The target is a type II toxin-antitoxin system RelE/ParE family toxin from Periweissella.

Target sequence: MKRKRKFIMYIDSQRHNYFAEYYQQLPKRDRKKMLALMIQIQEINLLIAQRQLWVRRVARDFYELRCYVDRGIMHCAYFFVVNDYYIITNAYLKIDKEQAYQEQLIAEKRKAEWSLTNAN

Starting nanobody, numbered sequentially along the chain: QVQLQESGGGLVQAGGSLRLSCAVSGSTGRVLSVDWYRQAPGKQRELVASLGIGDMTIYADSVKGRFTITRDNAKNTVYLQMNSLKPEDTAVYYCHADFYNRGNPSDSDEYWGQGTQVTVSS

The two are predicted to dock like this:
């Protein structure tokens, strides 16, 4: 039986948790919806999550989590698949494709930084 | 059928430390978060600390750097380590949990403990 993966958060060398900072500023209901979605994603195959539109595949082992809340508000987070983990690098309120692309560039940079810190 | 049991409250002098425990029993498979709230006399209940998925933490500004929330998965217990306590930390502290239940997709399956008193003397 395949082991399910778990979300973890990228934390930089100065102990800055970017996802937690975004998440902490959200209304309680939005925070609950994000956590529930993350739990659901951990319980299923990513192909199923993609079919449900809970994630968007950006590239191999690279996804955007998509959490719809009330009235067209969507919270997004980029994550990478590494071994048994989904590593969240950043989260944002999705406004348009250009903003999502700038967040993608940040995610790629942070993944590279994570790899250097956790290369053993 | 979730039950939350707090322990570890008591009387302590200012500058001292306490560790609160919240044992979680019953269905534990879908915990969204386990949190500590507090309520001082004549005040509204306020969030103190929250521990969620991926061990992500939230702290009230008034306790940042002094309080630490952690968990012991083997014991299904969440702890609140309270250091450098001040008289204004005096309150009843409540354990709180949010659960996701696929059979009940409501926004809130919330459970509360009965509370434990923390009293900080000057």
């Amino acid at each position: 039986m395949k082991r399910k993966r778990k979300f973890i958060m990228y934390i930089d060398s100065q102990r800055h948790n970017y996802f937690a900072e975004y998440y902490q500023q959200l209304p309680k209901r939005d925070r609950k919806k994000m956590l529930a979605l993350m739990i659901q994603i951990q319980e299923i195959n990513l192909l199923i999550a993609q079919r449900q539109l809970w994630v968007r595949r950006v590239a191999r082992d690279f996804y955007e989590l998509r959490c719809y809340v009330d009235r067209g508000i969507m919270h997004c987070a980029y994550f990478f698949v590494v071994n048994d983990y989904y590593i969240i690098t950043n989260a944002y309120l999705k406004i348009d494709k250009e903003q999502a692309y700038q967040e993608q560039l940040i995610a790629e940079k942070r993944k590279a930084e994570w790899s250097l810190t956790n290369a053993n | 059928q979730v039950q939350l049991q707090e322990s570890g409250g008591g009387l302590v002098q200012a500058g001292g430390s306490l560790r609160l425990s919240c044992a979680v029993s019953g269905s534990t498979g879908r915990v969204l978060s386990v949190d500590w709230y507090r309520q001082a006399p004549g005040k509204q209940r306020e969030l103190v600390a929250s521990l969620g998925i991926g061990d992500m933490t939230i702290y009230a500004d008034s306790v940042k750097g002094r309080f630490t929330i952690t968990r012991d998965n083997a014991k299904n217990t969440v702890y609140l380590q309270m250091n450098s306590l001040k008289p204004e930390d005096t309150a009843v502290y409540y354990c709180h949990a949010d659960f996701y239940n696929r059979g009940n997709p409501s926004d809130s399956d919330e459970y509360w403990g009965q509370g434990t008193q923390v009293t900080v003397s000057s």

All structures and effects on binding described here are computed predictions rather than measurements.

Q: In the binder's CDR3, Tyr100 rests against the target's Ala36 and Gln40 and forms a hydrogen bond with the latter. Would the binder be expected to bind better or worse after changing tyrosine 100 to aspartate?

A: Worse, by the prediction, so the starting design remains the running best. The mutant has no reliably modelled position on the target. Aspartate probably suits this site poorly because it replaces a broad ring with a short, charged group, which is costly to bury against the nonpolar Ala36.

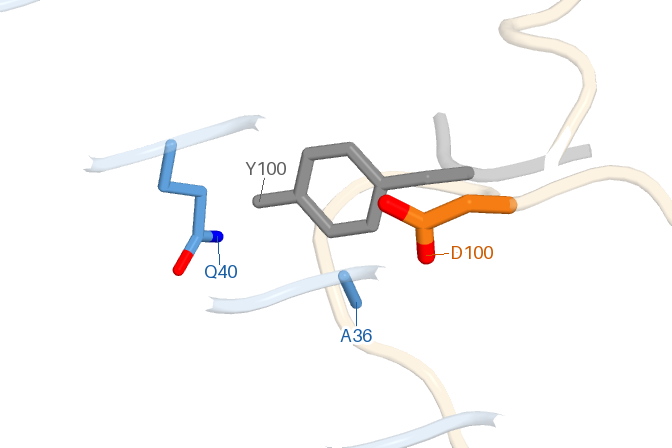
Tyrosine 100 to aspartate beside the target's Ala36 and Gln40, with the old side chain gray, the new one orange and target residues blue. Dashes in these pictures mark polar contacts in a single prediction; the text goes by what most predictions agree on, which may be fewer bonds.

Q: The binder's Tyr59, in CDR2, makes no consistent contact with the target. Is changing tyrosine 59 to phenylalanine predicted to strengthen or weaken binding?

A: Neither; predicted binding stays about the same, and the substitution is dropped. Phe59 only grazes the target's Gln24. The ring is preserved, and the missing hydroxyl seems to contribute little.

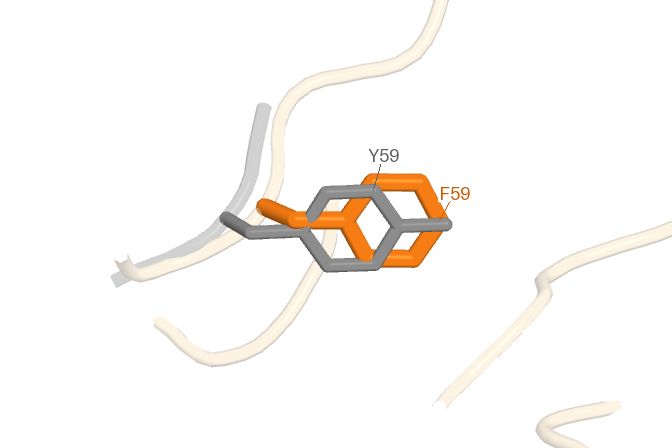
Tyrosine 59 to phenylalanine, with no target residue near enough to be drawn.

Q: In CDR1, the binder's Arg30 lies against the target's Glu43 and forms a salt bridge with it. Is the binder predicted to be worse than the running best after changing arginine 30 to leucine?

A: No, it is predicted to bind about as well, and Arg30 stays. Leu30 cannot form the salt bridge, but it contacts the target's Ile39 and Glu43, while the binder's Pro105 settles against the target's Gln40. The new packing may offset the loss, or the charge pair may be worth little to begin with.

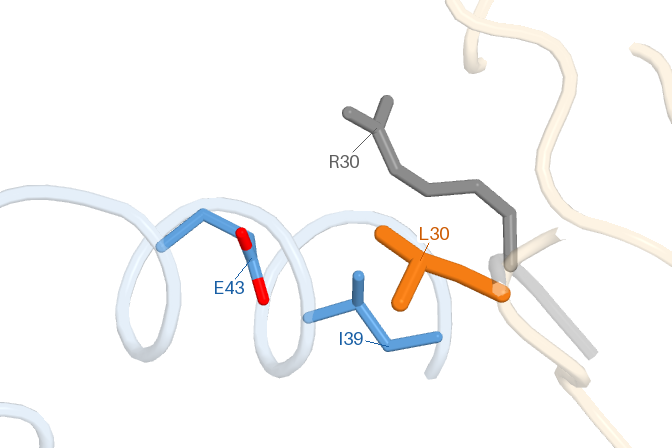
Arginine 30 to leucine, with the target's Ile39 and Glu43.

Q: The binder's Ile58, in CDR2, sits against the target's Tyr23, Gln24 and Arg31. Is the predicted effect on affinity of changing isoleucine 58 to phenylalanine positive, negative or null?

A: Negative, and Ile58 is retained. The prediction no longer settles on a trustworthy arrangement of the two proteins. Both side chains are hydrophobic, so shape is the likely problem: a long, flat ring may not fit where the compact isoleucine does.

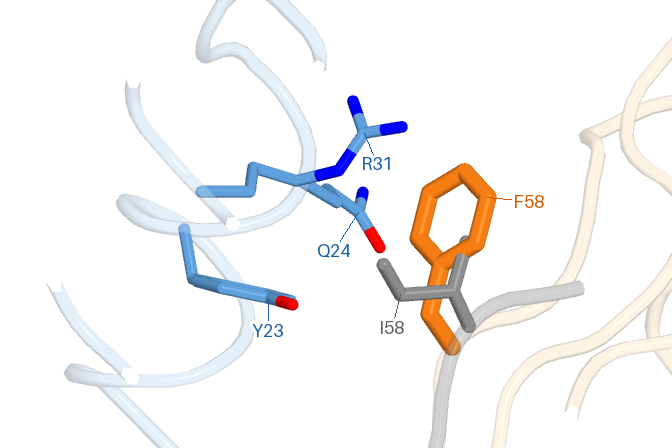
Isoleucine 58 to phenylalanine, with the target's Tyr23, Gln24 and Arg31.

Q: Ser108, in the binder's CDR3, forms a hydrogen bond with the target's Lys32. Does changing serine 108 to tryptophan weaken the modelled interaction?

A: Yes, the predicted interaction weakens, and the mutant is set aside. Its placement is too uncertain to describe new contacts. Tryptophan lacks the hydroxyl that can accept a hydrogen bond from lysine, and its bulk may crowd this polar part of the interface.

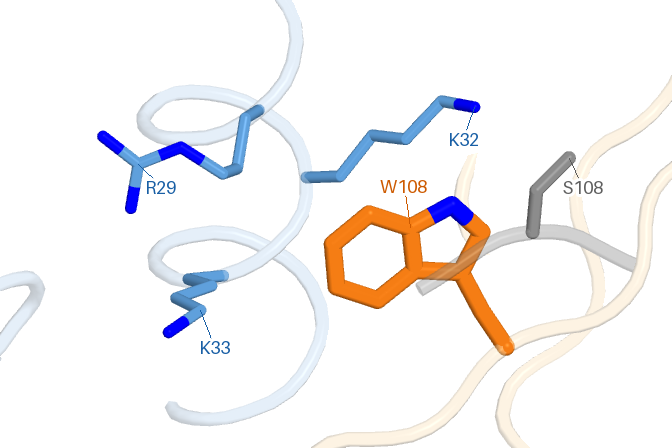
Serine 108 to tryptophan, with the target's Arg29, Lys32 and Lys33.

Q: Back in CDR2, the binder's Tyr59 has no stable partner on the target. Is the tyrosine 59 to proline mutant worth synthesizing if the goal is tighter binding?

A: No, it is predicted to bind worse, and it yields no dependable model of the complex. Tyr59 stays. Since phenylalanine is tolerated here, the cause may lie within the binder. Proline removes the ring and a backbone hydrogen-bond donor, which could distort the stretch holding the neighboring Ile58 against the target.

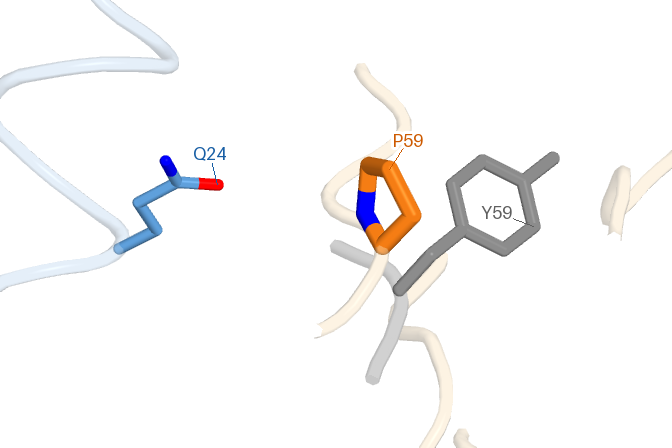
Tyrosine 59 to proline, with the target's Gln24.

Q: The binder's Leu32, in CDR1, touches the target's Leu35 and Ala36, while its Ile53, in CDR2, touches Leu35, Met38 and Ile39. Would predicted binding be better or worse after changing leucine 32 to isoleucine and isoleucine 53 to methionine?

A: Worse, apparently, so neither is kept. The mutant cannot be placed on the target with confidence. Both substitutions preserve hydrophobic character but alter branching, which suggests that this patch of target helix is sensitive to shape. Either one, or the pair, could be responsible.

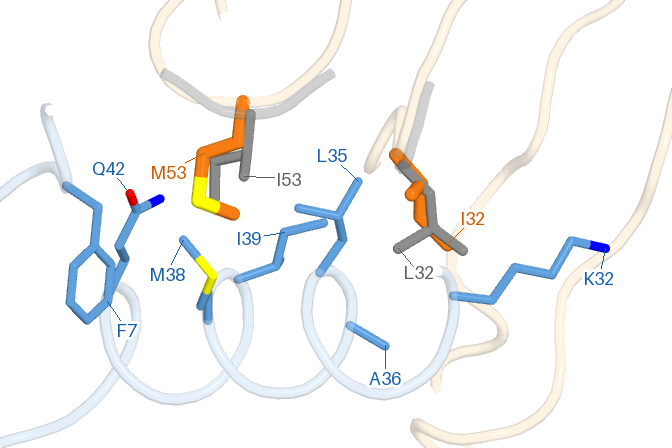
Leucine 32 to isoleucine and isoleucine 53 to methionine, with target residues including Leu35, Ala36, Met38 and Ile39.

Q: Gly52, in the binder's CDR2, has no side chain and no regular contact with the target. Is changing glycine 52 to alanine predicted to strengthen or weaken binding?

A: It is predicted to strengthen it, and this mutant becomes the running best. The methyl group of Ala52 meets the target's Leu35. It probably fills a small gap in the hydrophobic contact, and because alanine is less flexible than glycine, it may also steady the loop.

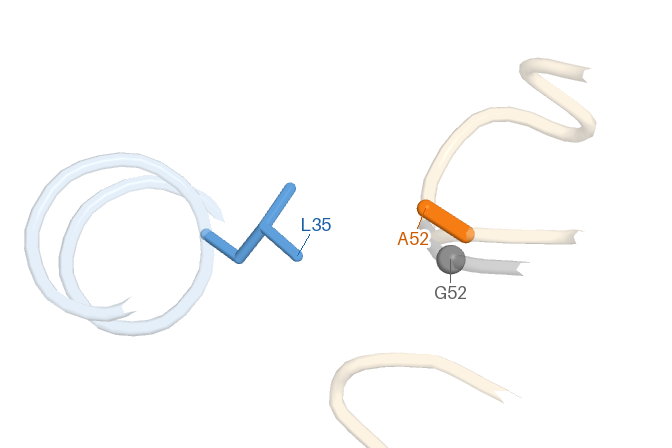
Glycine 52 to alanine, with the target's Leu35.

Q: In the running best, the binder's CDR3 residue Arg102 forms a salt bridge with the target's Glu43. Does changing arginine 102 to proline make it a worse binder in the prediction?

A: No, predicted binding is about the same, and Arg102 stays. Pro102 makes no lasting contact with the target, so the bridge appears dispensable. Exposed charge pairs often add little, because water interacts well with both partners when they are apart.

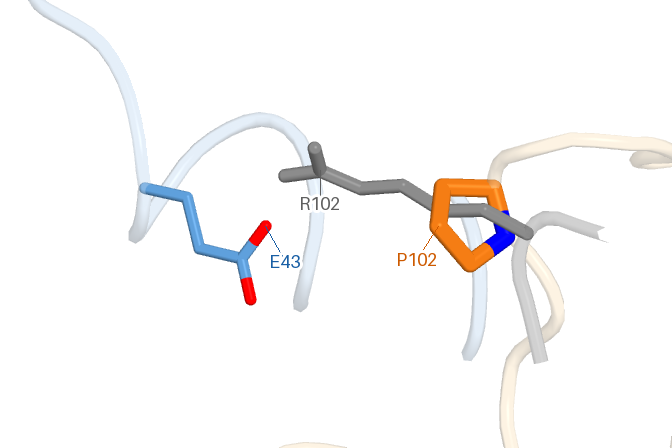
Arginine 102 to proline, with the target's Glu43.

Q: The binder's Arg30 also pairs with the target's Glu43 in the running best. Is the computed effect on affinity of changing arginine 30 to serine positive, negative or null?

A: Essentially null, so the running best is unchanged. Ser30 gives up the salt bridge and lies against the target's Ile39. With leucine and serine both tolerated, position 30 appears to need neither a charge nor a large side chain.

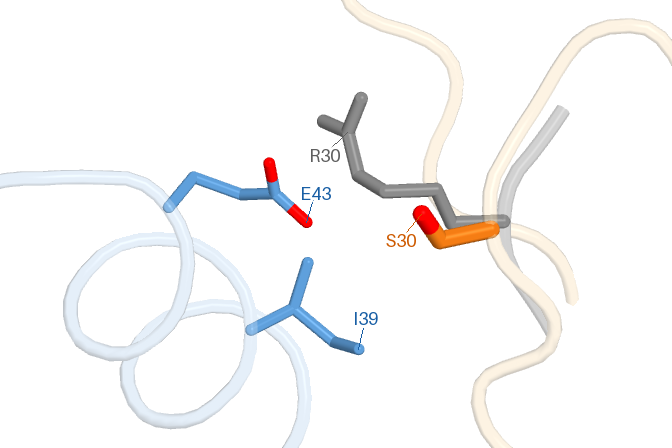
Arginine 30 to serine, with the target's Ile39 and Glu43.

Q: The binder's Leu32 now contacts the target's Lys32, Leu35, Ala36 and Ile39, and its Arg102 pairs with the target's Glu43. Does changing leucine 32 to isoleucine together with arginine 102 to leucine weaken the predicted interaction?

A: Yes, it weakens in the prediction, and both are discarded. Ile32 touches the same target residues, while Leu102 only brushes Gln40. The binder's Asp109 gains a salt bridge to the target's Lys32, but its Arg30 loses the one to Glu43. Giving up both bridges to Glu43 may cost more than giving up one. Alternatively, Ile32 may fit less well, since both mutants carrying it fare worse, but it is never tested alone.

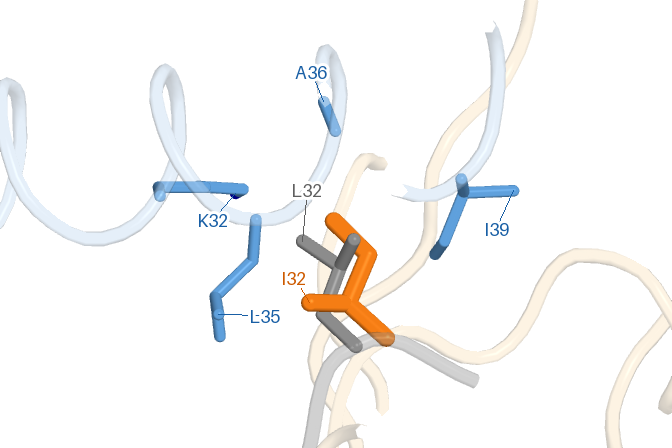
Leucine 32 to isoleucine, with the target's Lys32, Leu35, Ala36 and Ile39.

Q: The binder's Ile53 lies against the target's Leu35, Met38 and Ile39, whereas its Phe99, in CDR3, has no persistent target contact. Is a mutant with isoleucine 53 to valine and phenylalanine 99 to tyrosine worth synthesizing for tighter binding?

A: Yes, likely worth it: predicted binding improves, and both substitutions join Ala52 in the running best. Val53 keeps the same partners and Tyr99 still has none, so the contacts do not explain the gain. The shorter valine might fit more comfortably, or the tyrosine might support CDR3, but neither can be credited separately.

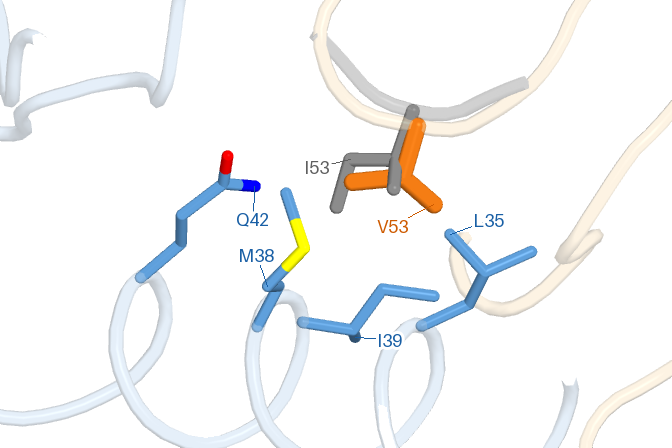
Isoleucine 53 to valine, with the target's Leu35, Met38, Ile39 and Gln42.

Q: The binder's Tyr100 still covers the target's Ala36 and Gln40, with a hydrogen bond to Gln40. Would the binder be expected to bind better or worse after changing tyrosine 100 to leucine?

A: Better, according to the prediction, and Leu100 is carried into the running best. It contacts both residues without the hydrogen bond. The target's Lys32 also gains a salt bridge with the binder's Glu110 and loses contact with the binder's Leu32. Taken with the aspartate mutant, this suggests that position 100 needs nonpolar packing more than a ring or a hydrogen bond.

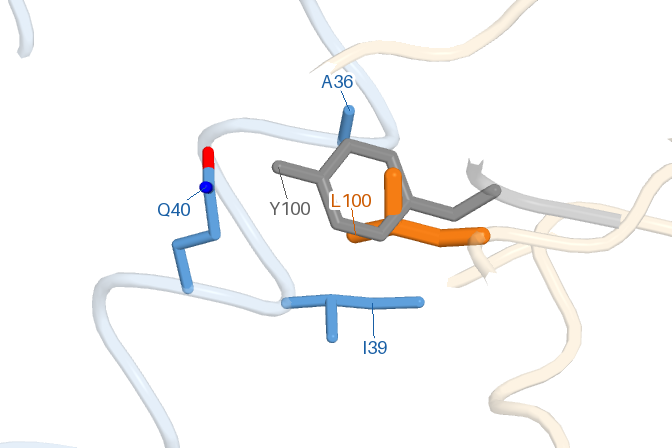
Tyrosine 100 to leucine, with the target's Ala36, Ile39 and Gln40.

Q: Val53, in the binder's CDR2, nestles against the target's Leu35, Met38 and Ile39. Is changing valine 53 to proline predicted to strengthen or weaken binding?

A: It is predicted to weaken it greatly, so Val53 stays. Pro53 makes only glancing contact with the target's Met9 and Leu35, and no longer reaches Met38 or Ile39. Although close to valine in size, proline curls back onto the backbone, and it probably bends the loop away from this hydrophobic patch.

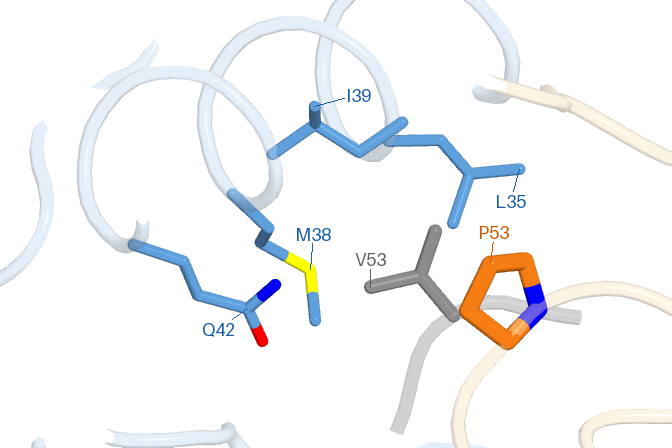
Valine 53 to proline, with the target's Leu35, Met38, Ile39 and Gln42.

Q: In CDR1, the binder's Leu32 now rests on the target's Leu35 and Ala36. Is the binder expected to be worse than the running best after changing leucine 32 to proline?

A: Yes, it is predicted to bind far worse, and Leu32 is kept. Pro32 touches the target's Leu35 and Ile39 but not Ala36, and the binder's Leu100 picks up Ile39. Meanwhile the binder's Arg30 stops packing against the target's Ile39 and Glu43, and its Glu110 loses a salt bridge to the target's Lys28. Such scattered changes suggest that proline reshapes CDR1 and shifts how the binder sits.

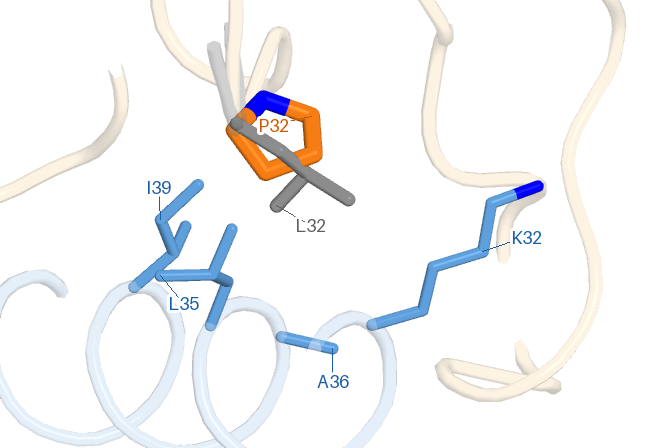
Leucine 32 to proline, with the target's Lys32, Leu35, Ala36 and Ile39.

The best design overall carries glycine 52 to alanine, isoleucine 53 to valine, phenylalanine 99 to tyrosine and tyrosine 100 to leucine. It is predicted to bind far better than the starting design, with a confidently modelled interface.

Final sequence: QVQLQESGGGLVQAGGSLRLSCAVSGSTGRVLSVDWYRQAPGKQRELVASLAVGDMTIYADSVKGRFTITRDNAKNTVYLQMNSLKPEDTAVYYCHADYLNRGNPSDSDEYWGQGTQVTVSS

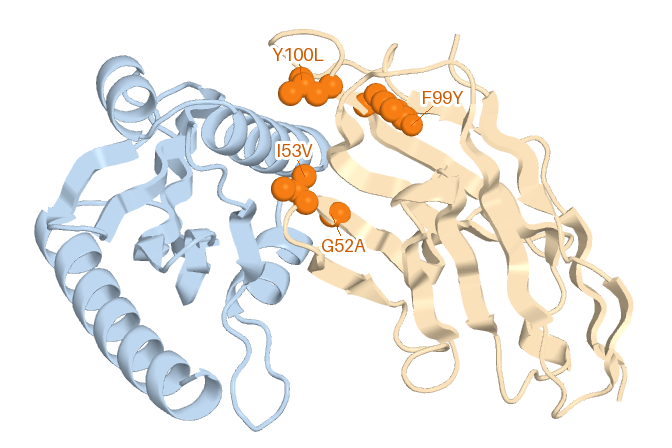
The whole final complex, with the target pale blue, the binder pale orange and the side chains that differ from the start as orange spheres.

For this target, the predictions favor small to medium aliphatic side chains against the helical face formed by its Leu35, Ala36, Met38, Ile39 and Gln40. The binder supplies these with Leu32, Ala52, Val53 and Leu100. A neighboring target patch of Phe19, Ala20, Tyr23 and Gln24 is covered by the binder's Ile58, which is preferred to phenylalanine, and by Met56, which is never varied.

The target's Lys28 and Lys32 are met by acidic side chains, with the binder's Asp98 pairing with Lys32 and Glu110 with both, though neither is tested by substitution. Pairing with the target's Glu43 looks less important, since the binder's Arg30 or Arg102 can each be replaced alone with little predicted change.

The predictions disfavor aspartate at binder position 100, bulky rings at 58 and 108, and proline at 59 and especially at 32 and 53. Isoleucine at 32 and methionine at 53 are suspect, but appear only in combinations. What the predictions favor most is closely fitted nonpolar packing on the target's helix, held by loops that keep their shape.